# Mutating a nanobody against a MoaF-like domain protein

The nanobody covers a patch of strands and loops on a MoaF-like domain-containing protein from Burkholderiales. This surface offers exposed backbone, several hydrophobic side chains and a few charged ones. Nothing here is measured in an experiment: all structures and effects on binding are computed predictions.

Target sequence: MRADQSISNATQYPIGLAFDVTFKEFSVRLTVLASDRLRFDIAEGPFAKTEEVIVAVSLIRPGVFLVSWVEHSGATVVHVEDFSKGTLYSHATLPGGTFLRMEGAINLVN

Starting nanobody: QVQLVESGGGSVQAGGSLRLSCAASGSISSFRLLAWFRQAPGKGREGVAVIDGIKMYADAVKGRFTISQDNAKNTLYLQMNSLKPEDTAMYYCAAVTSTTLDTSKGFTGALQYWGQGTQVTVSS

Computed backbone of the complex, before any changes:
Amino acid sequence: MRADQSISNATQYPIGLAFDVTFKEFSVRLTVLASDRLRFDIAEGPFAKTEEVIVAVSLIRPGVFLVSWVEHSGATVVHVEDFSKGTLYSHATLPGGTFLRMEGAINLVN
Amino acid sequence: QVQLVESGGGSVQAGGSLRLSCAASGSISSFRLLAWFRQAPGKGREGVAVIDGIKMYADAVKGRFTISQDNAKNTLYLQMNSLKPEDTAMYYCAAVTSTTLDTSKGFTGALQYWGQGTQVTVSS
Repeated sequence: MRADQSISNATQYPIGLAFDVTFKEFSVRLTVLASDRLRFDIAEGPFAKTEEVIVAVSLIRPGVFLVSWVEHSGATVVHVEDFSKGTLYSHATLPGGTFLRMEGAINLVN
Repeated sequence: QVQLVESGGGSVQAGGSLRLSCAASGSISSFRLLAWFRQAPGKGREGVAVIDGIKMYADAVKGRFTISQDNAKNTLYLQMNSLKPEDTAMYYCAAVTSTTLDTSKGFTGALQYWGQGTQVTVSS
């Protein structure tokens, strides 16, 4: 990424990037494995797990991505990942139908 | 209107088992999400198990604790096996009837109904 466009202004979902999202009561590590693959790691709380997911990614504007997936459990997740502001919005539906809305801070891992 | 009352706490030696119960005054089948939390002395309240279509557990209790519900008895349960001293805490049941939770300020703060808690003490 040294010669590359900064993540705050990126126009492609940055393969190889790892970042943490800090929500109020837990954090998630997200790793971009490929243009259509992401791994998430939740270490604590009742939602703790690690899973690789196939994602749909849309560029909203430079540095801002819409990312969505379905988990093995049947949970669905939609993110707005705003690297320009360092904010992530996560909307998740649990397998029983409860809809969660979360907002967190993005911290790059390096 | 809805009340939750925990019972079944107590003292046991490490390796023992306890079954916590959470009795609901209304129909437990109307809740969208049911959960057990715990709070150890000097620590924040933490989620232990959640049921919402599937059962979800914190890593510290996975394989040892089981959340379940009995709609006919209007009761949520937490079966706790292979107890350890670090499981010592006040245990709370919690629930929501809403289909949407704004958890941007914390999952704990978005839960609508709470019991008063039951103490579990595990001695070595």

Residues are numbered sequentially along each chain, not by an antibody scheme. The binder's CDR3 pairs with the target strand at F99 to R101 and reaches loop residues E25 and F47. CDR2 lies across the target loops around P46 and G96, and CDR1 meets target T98. Each trial mutates the reference, meaning the best design so far, and is compared with it.

## Trial 1: L101E

L101E in CDR3 gives a large predicted loss and is dropped. The leucine rests against target T98 and L100 while its backbone pairs with target F99 and R101. Glutamate keeps only a hydrogen bond from its backbone to R101. A charged side chain probably suits this partly nonpolar site poorly and disturbs the strand pairing.

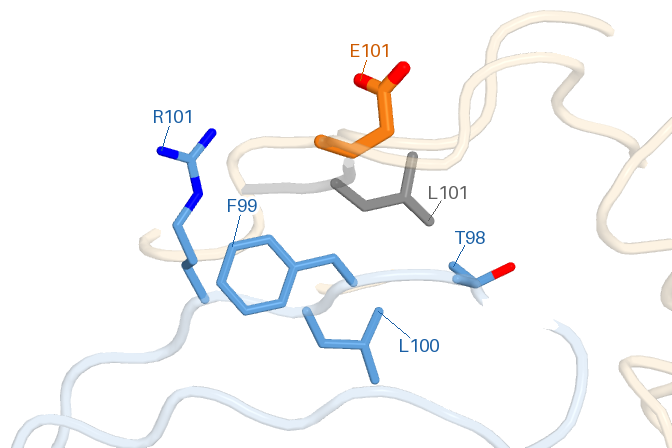
L101E beside target T98, F99, L100 and R101, with the old side chain gray, the new one orange and target residues blue. Here and below, any dashes link polar atoms that lie close in one sampled model; some don't hold up in repeat predictions, and the text doesn't count them.

## Trial 2: L33F

With L33F in CDR1, the design ranks worse, so the reference stands. Leucine touches target T98, and phenylalanine reaches target F47 and L94 as well. The added contacts do not explain the loss, though the rigid ring may crowd the site.

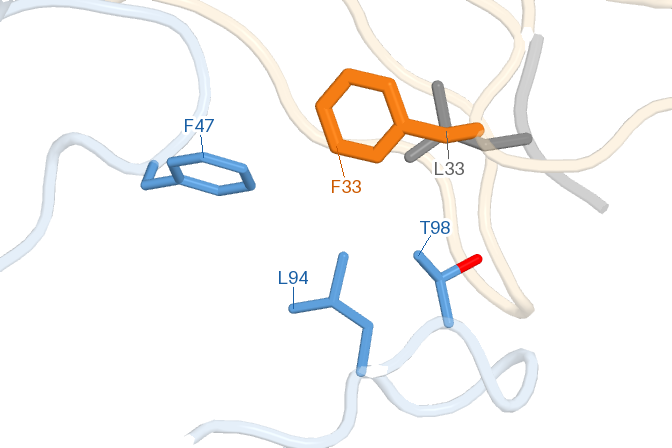
L33F with target F47, L94 and T98.

## Trial 3: G53T

G53T in CDR2 comes out far behind in the prediction and is not kept. Glycine grazes target P95 and G96, and threonine grazes only G96. So small a difference does not account for the result; the binder loop may need a backbone shape that glycine adopts more easily.

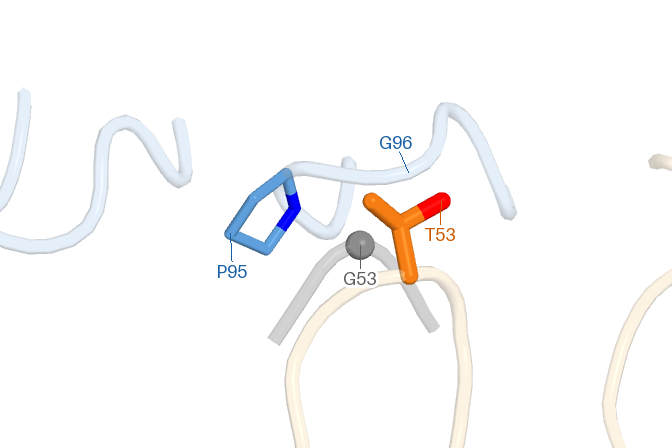
G53T next to target P95 and G96.

## Trial 4: L33F, G106S, F107Y and G109S

Combining L33F in CDR1 with G106S, F107Y and G109S in CDR3 produces a large predicted loss, and the set is discarded. In the reference, binder F107 lies against target F47 and bonds through its backbone to target E25, which both glycines lightly touch. The mutant cannot be placed reliably on the target, so its contacts are unknown. L33F is unfavorable alone, but the share of each mutation here is unresolved.

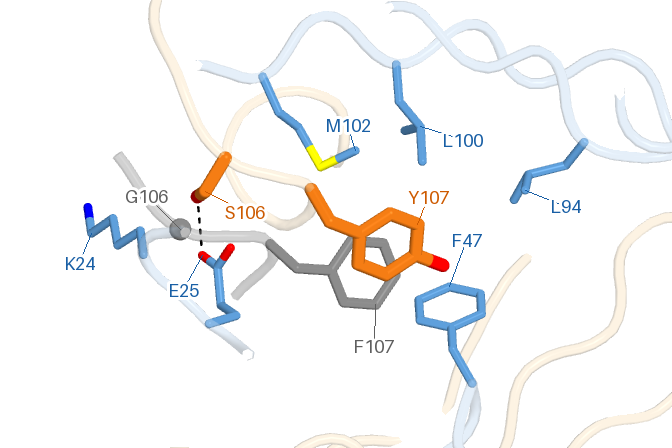
F107Y and G106S among target K24, E25, F47, L94, L100 and M102.

## Trial 5: D52F, G106D, F107P and G109R

D52F in CDR2, together with G106D, F107P and G109R in CDR3, ranks far worse and leaves the reference unchanged. No trustworthy model of the complex emerges. Phenylalanine cannot reproduce the side-chain hydrogen bonding of binder D52 at target T98, and proline lacks the backbone NH with which position 107 presumably bonds to target E25. Either could contribute, as could replacing the glycines.

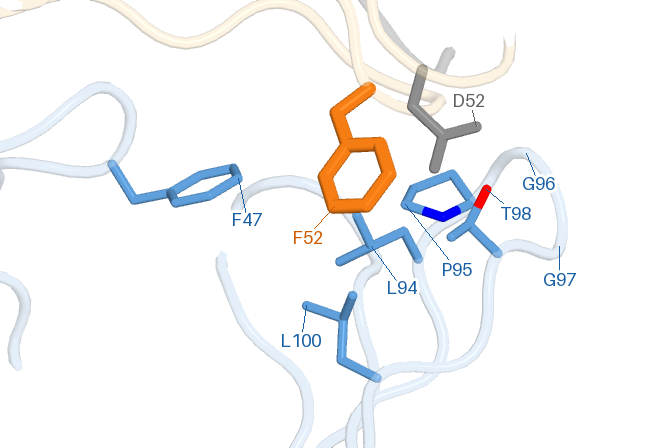
D52F with target F47, L94 to T98, and L100.

## Trial 6: F107L

The CDR3 mutant F107L is predicted to bind more tightly and becomes the reference. Like phenylalanine, leucine contacts target F47 and keeps the backbone hydrogen bond to target E25. Since the partners are the same, the contacts leave the gain unexplained. A smaller, more flexible hydrophobic side chain may simply fit better beside F47.

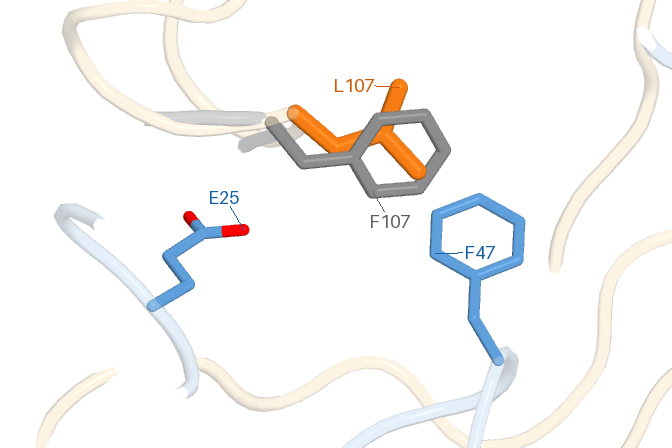
F107L with target E25 and F47.

## Trial 7: D59Y

D59Y in CDR2 brings a predicted gain and is carried forward alongside F107L. Aspartate touches only target A48, whereas tyrosine spreads over target A43, A48 and K49 and hydrogen-bonds to the K49 backbone. The ring likely helps by covering the alanines and the nonpolar part of the lysine while still offering a polar group.

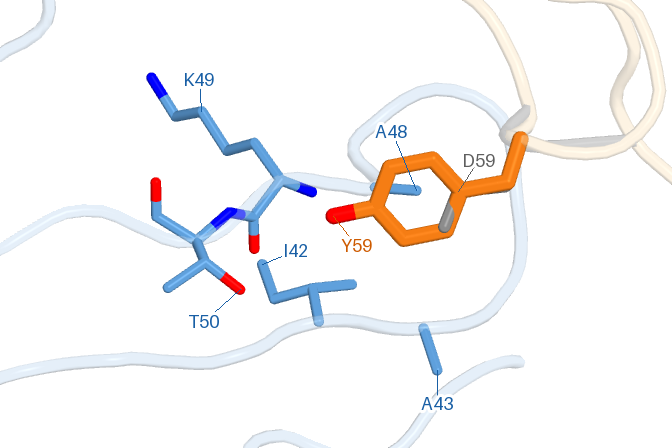
D59Y beside target I42, A43, A48, K49 and T50.

## Trial 8: D52T

A large predicted loss follows D52T in CDR2, and the mutation is rejected. Aspartate sits against target L94 and G96, with hydrogen bonds to the backbone of G96, G97 and T98 and to the T98 side chain. Threonine retains only the last of these. Its hydroxyl apparently cannot replace a carboxylate, which can accept bonds from several directions within a turn.

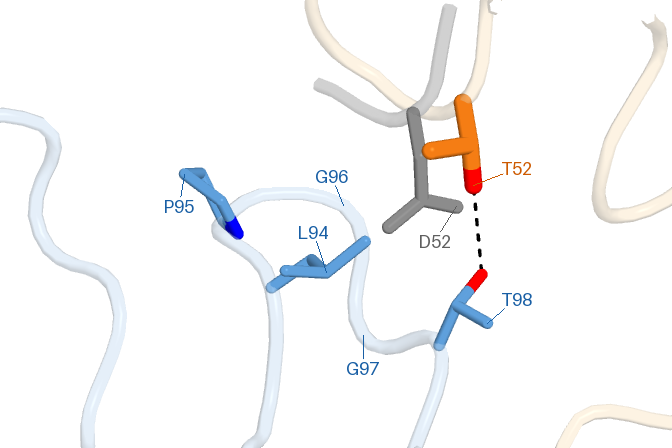
D52T with target L94, P95, G96, G97 and T98.

## Trial 9: R32N, L33M, D102E and G109D

R32N and L33M in CDR1, with D102E and G109D in CDR3, come out ahead in the prediction, and all four enter the reference. Binder D102 only brushes target R101, but the longer glutamate lies along it and forms a salt bridge. M33 settles against target T98, which L33 touches only lightly in the preceding reference, and binder T103 gains contact with target M102.

On the other side, N32 loses the backbone hydrogen bond that R32 makes to target T98, binder D52 loses its bond to the T98 backbone, and binder T100 leaves target F99 and R101. Position 109 has no consistent target contact before or after. The salt bridge is a plausible source of the gain, but no variant isolates it.

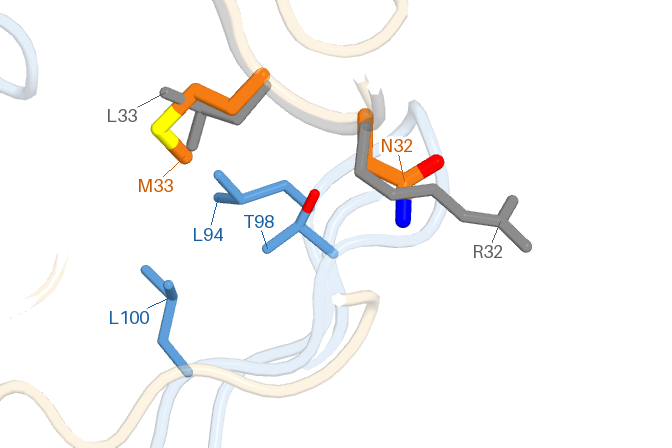
L33M and R32N near target L94, T98 and L100.

## Trial 10: V50Y, D52L, M56I and E102W

The design carrying V50Y, D52L and M56I in CDR2 and E102W in CDR3 ranks far worse and is set aside. Its position on the target is too uncertain to read contacts from. The mutations remove the carboxylates that engage the target's G96 turn and R101, and reshape the side chains facing target P46 and F47. Their effects cannot be separated.

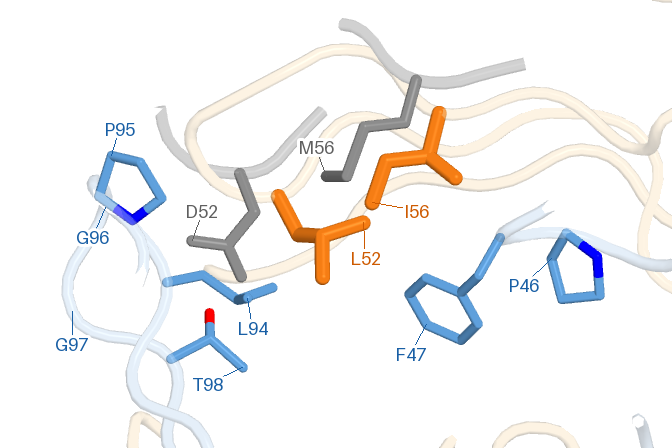
D52L and M56I with target P46, F47 and L94 to T98.

## Trial 11: D52V

With D52V in CDR2, the nanobody is predicted to bind much more weakly, so aspartate stays. Valine touches target L94 and T98 but makes none of the hydrogen bonds to the turn. Binder M33 also loses contact with target T98, and binder T103 with target M102. Nonpolar contact seems a poor substitute for the polar network here.

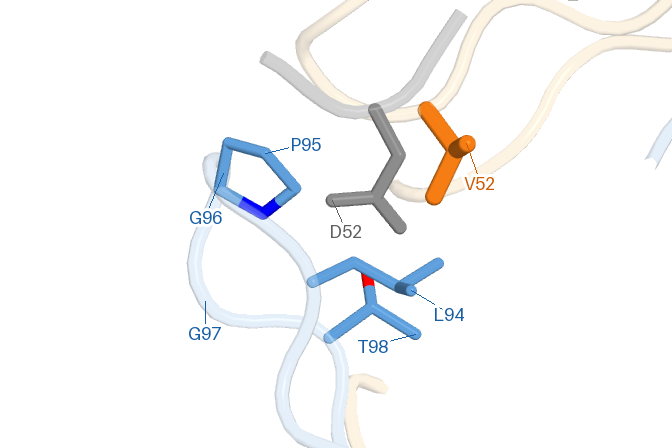
D52V beside target L94 to T98.

## Trial 12: D52W

D52W in CDR2 falls far behind in the prediction and is not adopted. The modelled complex is unreliable, so any explanation rests on chemistry. Tryptophan lacks the carboxylate that bonds to the target's G96 turn and is probably too bulky for the space.

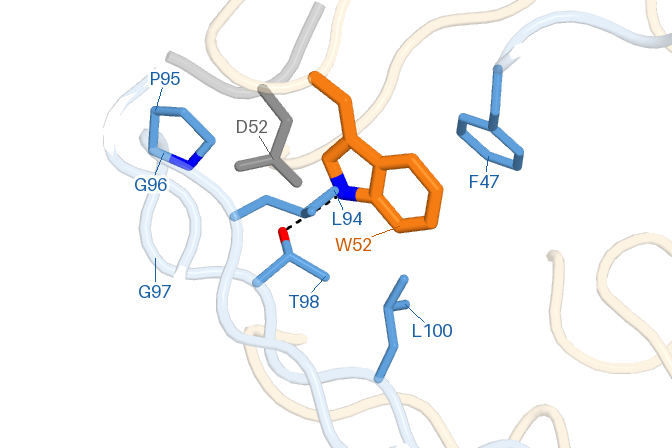
D52W among target F47, L94 to T98, and L100.

## Trial 13: L107E

L107E in CDR3 causes a large predicted loss, and leucine is retained. Glutamate gives up the contact with target F47 and the backbone bond to target E25, and instead puts its negative charge close to E25. Binder T108 loses its hydrogen bonds to E25, and binder S104 its bond to the backbone of target E103. Charge repulsion and the missing hydrophobic contact probably displace this stretch of CDR3.

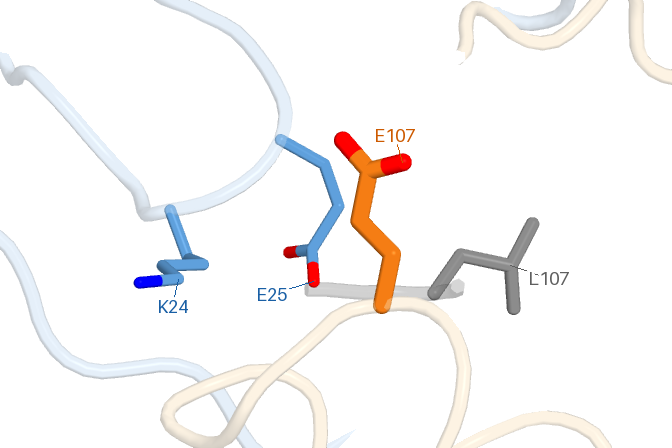
L107E with target K24 and E25, the old binder superimposed on the new pose.

## Trial 14: D52S, Y59P, T103A and T108R

Together, D52S and Y59P in CDR2 and T103A and T108R in CDR3 rank far worse, and none is kept. S52 holds only a hydrogen bond to target T98. P59 touches target E44 and A48 but lacks the bonds that Y59 makes in the reference to the backbone of target K49 and T50. A103 and R108 keep their backbone bonds to target R101 and E25, respectively, but lose those made by the threonine hydroxyls. This widespread loss of hydrogen bonds likely matters, though no single mutation can be blamed.

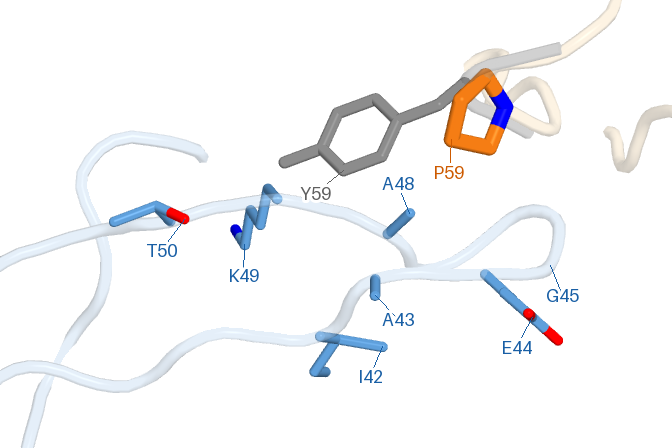
Y59P with target I42 to G45 and A48 to T50.

## Trial 15: Y57F

Y57F in CDR2 leaves the prediction essentially level, and the reference keeps tyrosine. Both residues bond backbone to backbone with target P46, which suggests that the hydroxyl contributes little. Elsewhere, binder K62 gains a hydrogen bond to the backbone of target A48, while binder A58 loses contact with target G45.

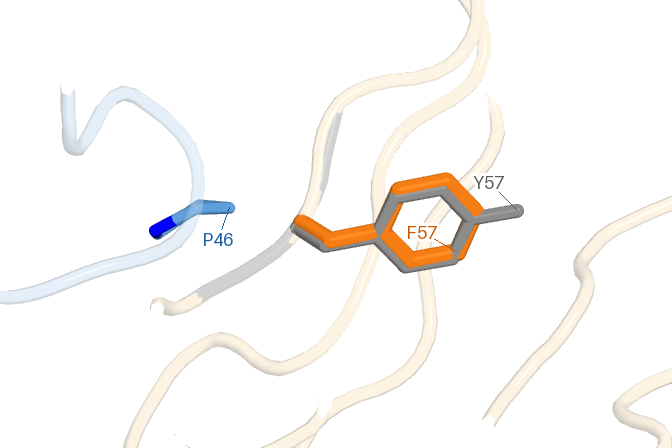
Y57F next to target P46.

## Trial 16: Y59D

The CDR2 reversion Y59D is predicted to bind more weakly, so tyrosine remains. Aspartate only skims target A43, G45 and A48, without the ring's close packing or the bonds to the backbone of target K49 and T50. A new bond from binder K62 to the target A48 backbone evidently does not compensate. The result agrees with trial 7, now in a different background.

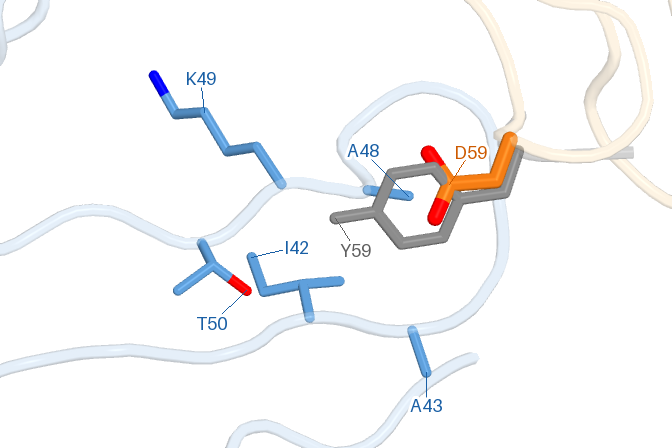
Y59D beside target I42, A43, A48, K49 and T50.

## Final design: R32N, L33M, D59Y, D102E, F107L and G109D

The best design overall is the one from trial 9. It ranks far better than the start, and its interface is predicted with confidence.

Final nanobody: QVQLVESGGGSVQAGGSLRLSCAASGSISSFNMLAWFRQAPGKGREGVAVIDGIKMYAYAVKGRFTISQDNAKNTLYLQMNSLKPEDTAMYYCAAVTSTTLETSKGLTDALQYWGQGTQVTVSS

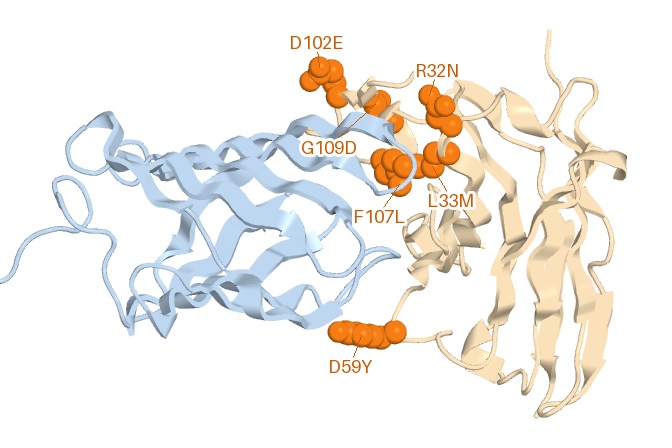
The whole final complex, with the target pale blue, the binder pale orange and side chains that differ from the start as orange spheres.

The predictions favor a binder that satisfies the target's exposed backbone. Binder position 52 calls for aspartate at the target's G96 turn: threonine, valine and tryptophan each bring a large predicted loss, as does threonine in place of the neighboring glycine 53. In CDR3, T99, L101 and T103 pair with the target strand, and position 101 favors leucine over glutamate. Tyrosine at binder 59 extends the interface over target A43, A48 and K49, while position 57 binds through its backbone and tolerates phenylalanine.

Hydrophobic side chains of moderate size also fare well. Leucine at binder 107 ranks above phenylalanine beside target F47, with binder T108 hydrogen-bonding to target E25. Methionine at binder 33 and a glutamate at 102 facing target R101 are supported only as part of a combined change. The predictions argue against negative charge at binder 101 or 107, phenylalanine at 33, and any tested replacement of the aspartate at 52.